The target is a LysR-family regulatory protein with a helix-turn-helix fold, from Gammaproteobacteria. The binder is a 120-residue nanobody.

Target sequence: MQSSTFGQLNIFHAIVAAGSIIGASRLLGIASPSISQALKLLEQHIGLPLFQRSTRKMTLTEAGQRLYDDTKYLVSSLDYALEGVKALKEQPPVRCG

Starting nanobody: QVQLQESGGGLVQPGGSLRLSCAASGLISRFVIMSWYRQAPGKERELVATTGYYGTNAQYADSVKGRFTISRDNAKNTVSLQMNSLKPEDTAVYYCNLEQFVPGRSTNYWGQGTQVTVSS

The site is mostly helical, with a hydrophobic patch around the target's Ala17, Leu27 and Leu28, bordered by Asn10, Arg26 and Asp79. At the start, the binder's Phe31, Ile33, Tyr54 and Phe101 rest on the patch, while its Arg30 pairs with Asp79. Numbering is sequential along each chain, not an antibody scheme. All structures and binding effects here are computed, not measured.

## Step 1: position 103

Q: What does P103G do in the binder's CDR3?

A: It is expected to enhance affinity greatly and becomes the running best. Pro103 lies against the target's Val16, whereas glycine makes no lasting contact. Elsewhere, the binder's Phe31 reaches Asn10, and its Tyr54 gains a backbone hydrogen bond with Leu28. Removing proline's rigid ring may let the loop settle more comfortably.

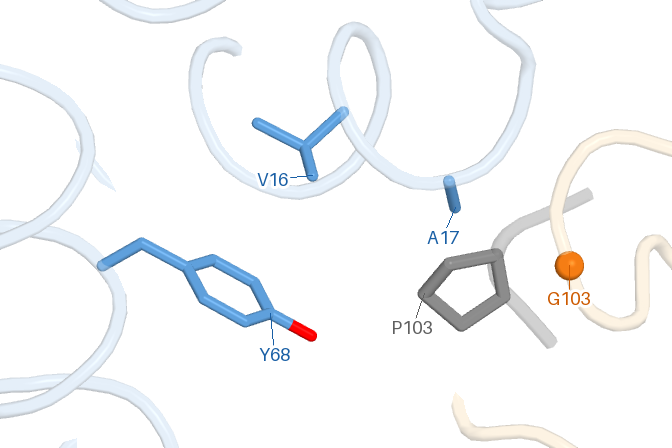
P103G near the target's Val16 and Ala17, with the old side chain gray, the new one orange and target residues blue. Each close-up shows one of several predicted models, with close polar atoms joined by dashes; some don't hold up in repeat predictions, and the text doesn't count them.

## Step 2: position 30

Q: How does R30L fare in CDR1?

A: The predicted effect is neutral, and the running best stays. Arginine hydrogen-bonds to the target's Asn10 and forms a salt bridge with Asp79. Leucine loses both but packs against Ser76 and Asp79, which may compensate.

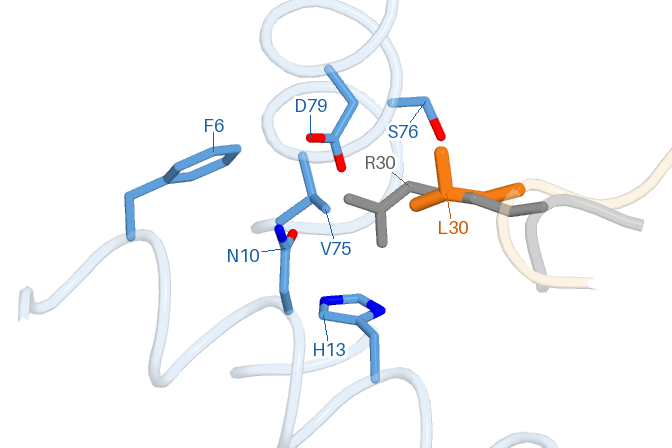
R30L beside the target's Asn10, Ser76 and Asp79.

## Step 3: positions 30 and 57

Q: What about R30K together with N57G in CDR2?

A: Affinity is expected to stay about the same, so neither is kept. Lysine, also positive, preserves arginine's links to the target's Asn10 and Asp79. The binder's Asn57 only grazes the target around Gly29, so glycine probably has little to lose.

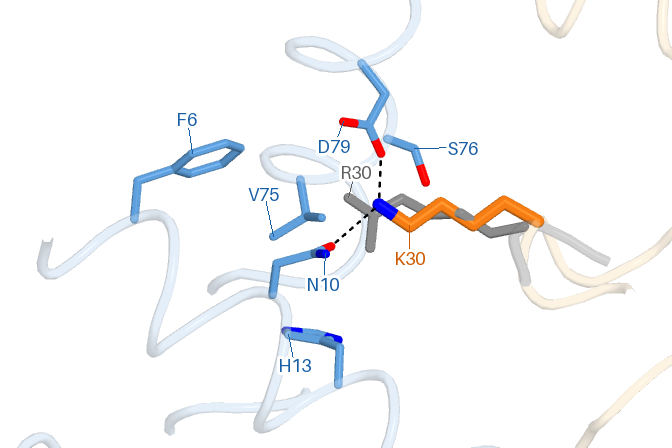
R30K beside the target's Asn10 and Asp79.

## Step 4: position 53

Q: What follows from Y53V in CDR2?

A: Little change in affinity is predicted, and tyrosine stays. Valine keeps the backbone hydrogen bond with the target's Leu27 and packs against that residue instead of Leu28. The aromatic ring appears dispensable.

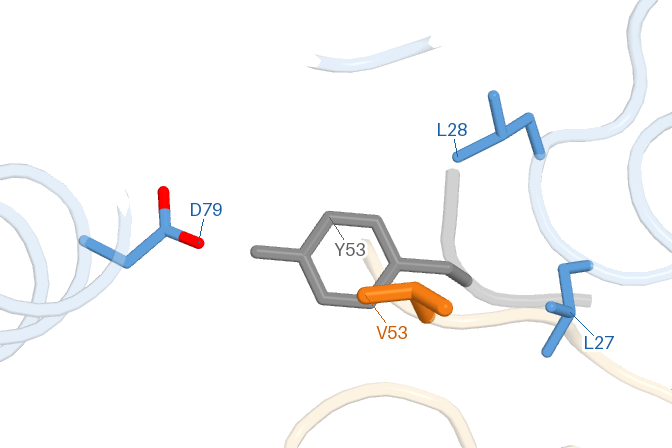
Y53V near the target's Leu27 and Leu28.

## Step 5: position 53

Q: And Y53W?

A: This variant is expected to be a weaker binder and is dropped. Tryptophan keeps the backbone bond to the target's Leu27 but loses the packing on Leu28 with nothing in exchange. Its larger ring may fit poorly.

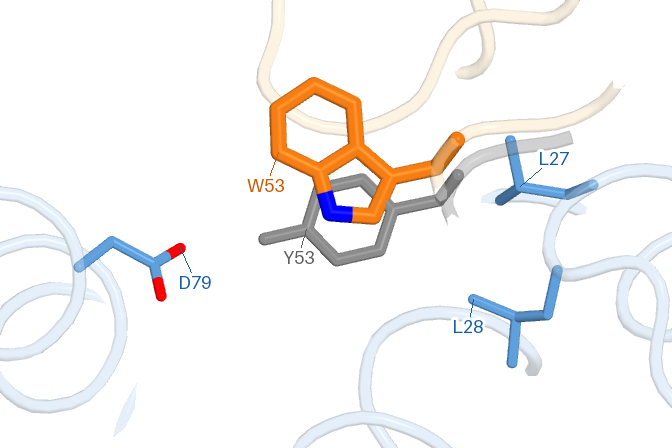
Y53W near the target's Leu27 and Leu28.

## Step 6: position 101

Q: What does F101N do in CDR3?

A: It is expected to reduce affinity sharply and is discarded. Phenylalanine covers the target's Ala17, Ala18 and Leu27, and a small polar amide probably cannot replace it on that nonpolar surface. The variant's placement is too uncertain to read new contacts.

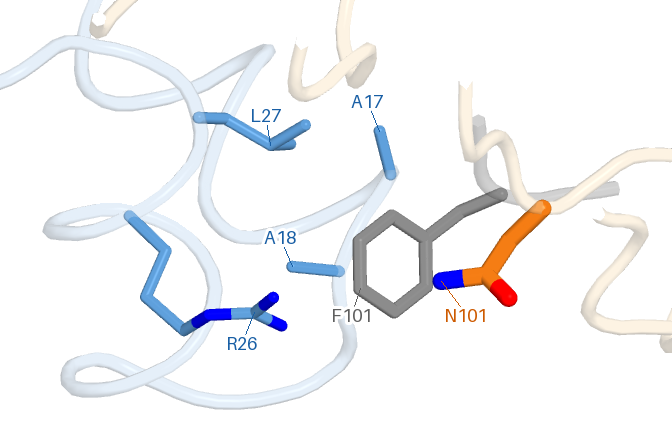
F101N, laid onto the earlier design's pose, near the target's Ala17, Ala18 and Leu27.

## Step 7: positions 32 and 101

Q: How do V32T in CDR1 and F101I fare together?

A: The predicted effect is strongly negative, so neither is kept. Threonine, like valine, merely brushes the target's Leu27. Isoleucine retains Ala18 and Leu27 but misses Ala17, and the binder's Tyr53 and Tyr54 lose contacts with Leu28. Losing the broad ring is a plausible cause, though the substitutions are not separated.

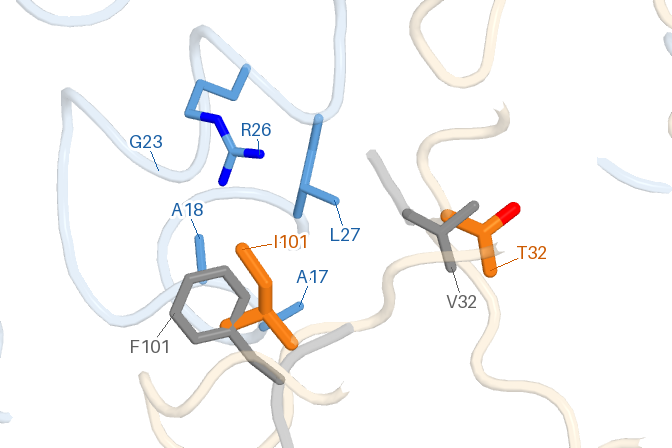
F101I and V32T with the target's Ala17, Ala18 and Leu27.

## Step 8: position 30

Q: What comes of R30M?

A: A weaker binder is expected, and arginine stays. Methionine lies along the target's Val75, Ser76 and Asp79, without the hydrogen bond to Asn10 or the salt bridge. Leucine gives up those same bonds at no predicted cost, so their loss alone does not explain this result.

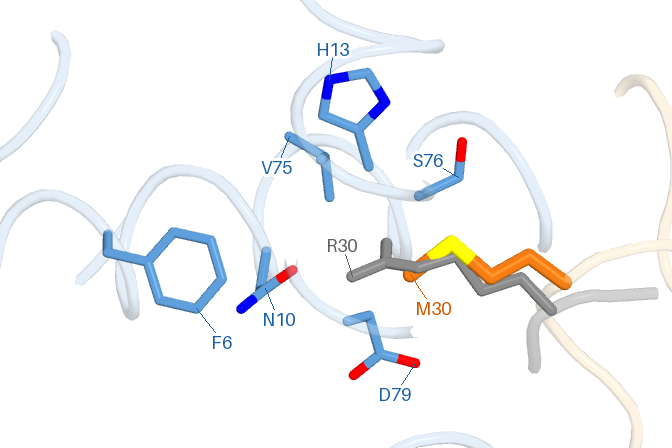
R30M beside the target's Asn10, Val75, Ser76 and Asp79.

## Step 9: positions 31 and 32

Q: What happens with F31I and V32R in CDR1?

A: The pair is expected to reduce affinity greatly and is set aside. The binder's Phe31 spans the target's Asn10, His13, Ala14, Leu27 and Leu28, while Val32 hardly reaches Leu27. The variant cannot be placed reliably. Either the lost ring or a bulky charge beside the hydrophobic patch could be responsible.

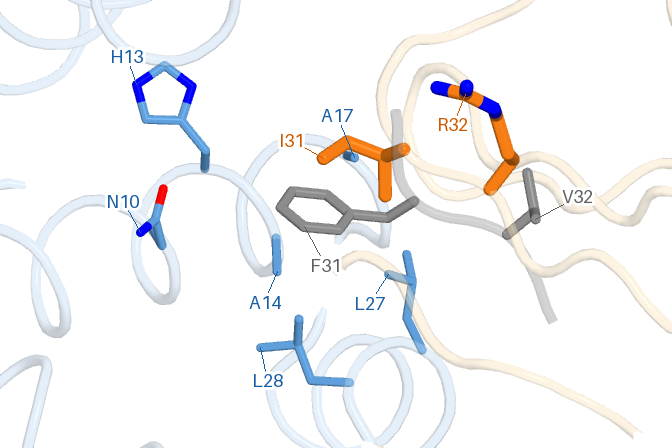
F31I and V32R with the target's His13, Ala14, Leu27 and Leu28.

## Step 10: position 101

Q: What is the effect of F101Y?

A: The predicted effect is positive, making this the running best. Tyrosine covers the target's Ala17, Ala18 and Leu27 just as phenylalanine does. The ring is preserved, but the contacts do not reveal what the hydroxyl adds.

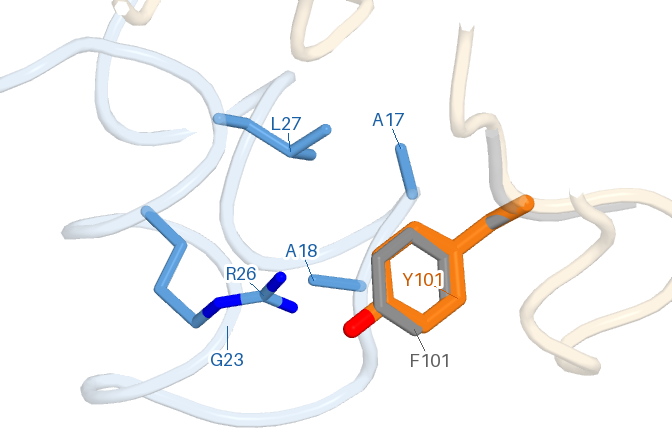
F101Y against the target's Ala17, Ala18 and Leu27.

## Step 11: position 54

Q: How does Y54F fare in CDR2?

A: This is expected to be a much weaker binder, so tyrosine stays. In the running best, Tyr54 hydrogen-bonds to the target's Asn10 and packs against Leu28 and Ile30. Phenylalanine keeps the packing and backbone bond with Leu28 but loses Asn10 and Ile30. Only the hydroxyl is removed, which suggests that it anchors the ring.

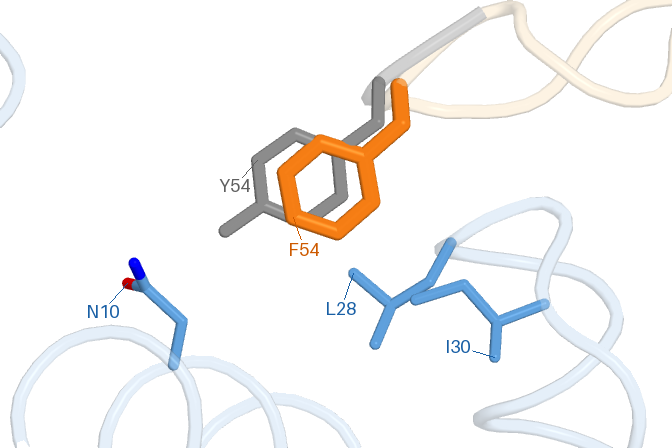
Y54F near the target's Asn10, Leu28 and Ile30.

## Step 12: positions 53 and 100

Q: What do Y53R and the CDR3 substitution Q100E do together?

A: They are expected to enhance affinity, and both enter the running best. Arginine keeps the backbone bond with the target's Leu27, gives up packing on Leu28, and replaces tyrosine's hydrogen bond to Asp79 with a salt bridge. The binder's position 100 has no stable target contact before or after. Charge pairing is a plausible explanation, but neither substitution is tested alone.

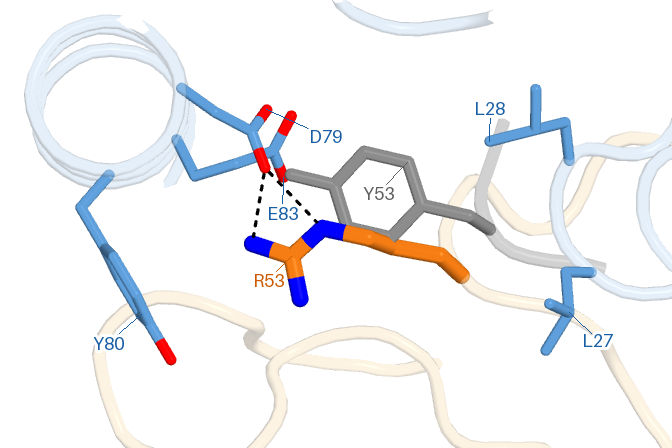
Y53R near the target's Leu27, Leu28 and Asp79.

## Step 13: position 53

Q: What follows from R53E?

A: A large reduction in affinity is predicted, and arginine stays. The backbone bond to the target's Leu27 survives, but glutamate puts a negative charge beside Asp79. The binder's Arg30 also loses its salt bridge there, so repulsion probably unsettles the surrounding interface.

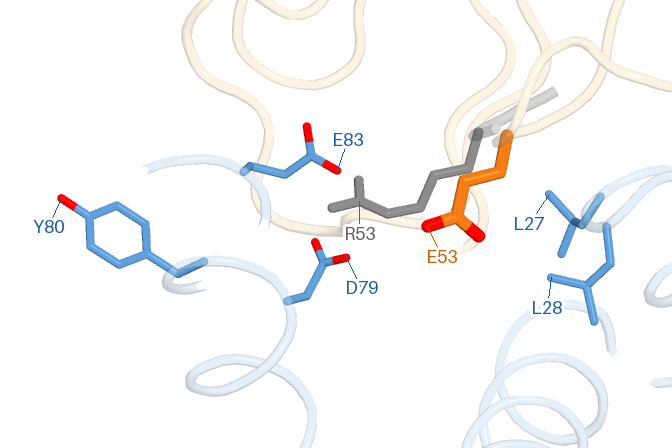
R53E near the target's Leu27 and Asp79.

## Step 14: position 56

Q: What does T56S do in CDR2?

A: The predicted effect is neutral, leaving the running best unchanged. Both side chains carry a hydroxyl and hydrogen-bond to the backbone of the target's Gly29. Threonine's extra methyl seems to matter little.

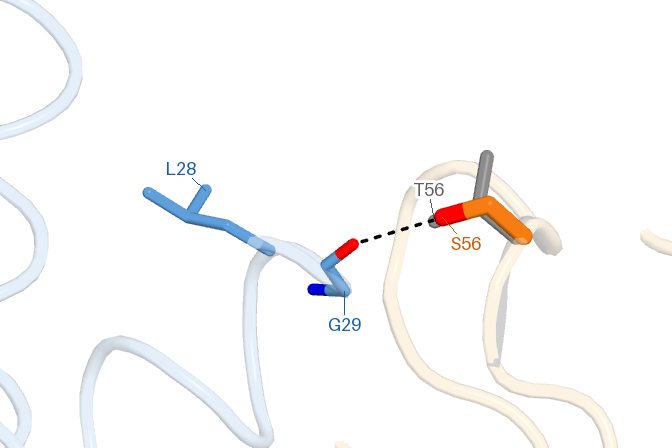
T56S beside the target's Leu28 and Gly29.

## Step 15: position 33

Q: How does I33Q fare in CDR1?

A: It is expected to reduce affinity and is not kept. Isoleucine packs against the target's Arg26 and Leu27, whereas glutamine reaches only Arg26. A polar amide is probably a poorer partner for the leucine.

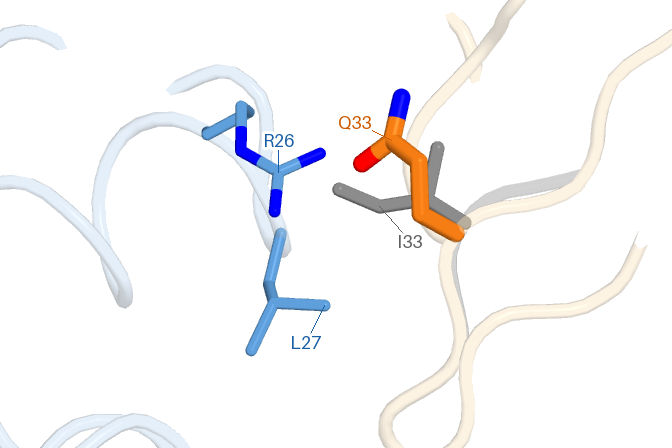
I33Q against the target's Arg26 and Leu27.

## Step 16: position 53

Q: What comes of R53K?

A: The predicted effect is negative, so arginine stays. Lysine keeps the backbone bond to the target's Leu27 and the salt bridge with Asp79, and adds packing on Leu28. However, the binder's Tyr54 loses a hydrogen bond to Asp79, Arg30 loses Tyr80, and Phe31 loses Leu28. Arginine's broad, flat charged group may organize these neighbors better.

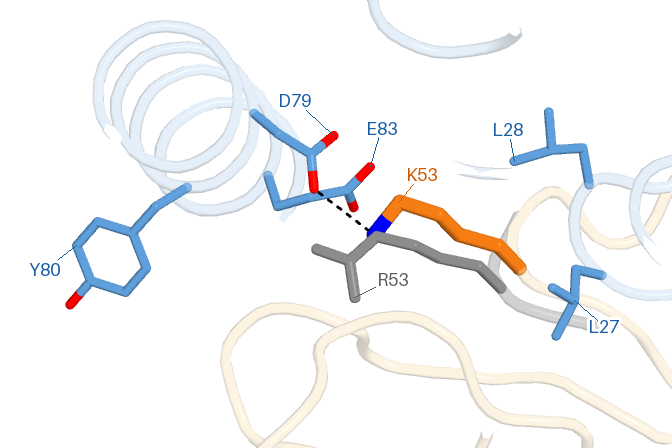
R53K near the target's Leu28, Asp79 and Tyr80.

## The resulting design

The overall best comes from step 12 and carries Y53R, Q100E, F101Y and P103G. It is expected to be a much stronger binder than the start, and its interface is modelled with confidence.

Final nanobody: QVQLQESGGGLVQPGGSLRLSCAASGLISRFVIMSWYRQAPGKERELVATTGRYGTNAQYADSVKGRFTISRDNAKNTVSLQMNSLKPEDTAVYYCNLEEYVGGRSTNYWGQGTQVTVSS

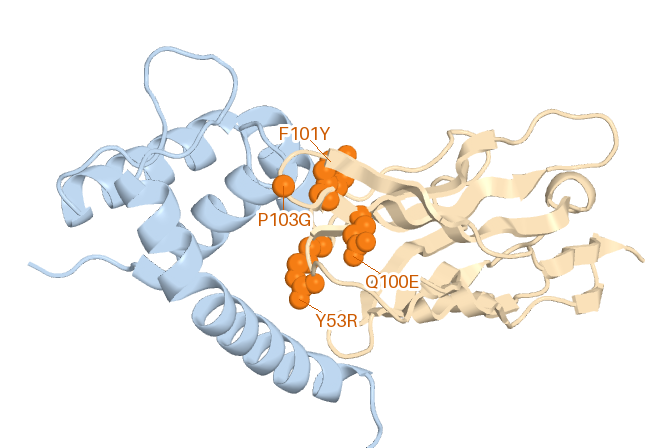
The final complex, with the target pale blue, the binder pale orange and side chains that differ from the start as orange spheres.

## What this target wants

The predictions favor nonpolar cover over the target's Ala17, Ala18, Leu27 and Leu28. That means an aromatic ring at binder position 101, preferably tyrosine, and a hydrophobic residue such as isoleucine at 33. Phe31 also looks worth keeping, although it is only replaced together with a neighbor. At 103 they favor glycine over proline, and in the final model the adjoining Gly104 forms backbone hydrogen bonds with the target's Val16 and Ala17.

At the polar edge, they favor the binder's Tyr54, hydroxyl included, facing the target's Asn10 and Asp79, and Arg53, accompanied by Glu100, pairing with Asp79. Binder position 30 accepts arginine, leucine or apparently lysine, and 56 accepts threonine or serine.

The predictions argue most strongly against a negative charge at 53, a small polar residue at 101 and removal of the Tyr54 hydroxyl. They also disfavor tryptophan or lysine at 53, methionine at 30 and glutamine at 33.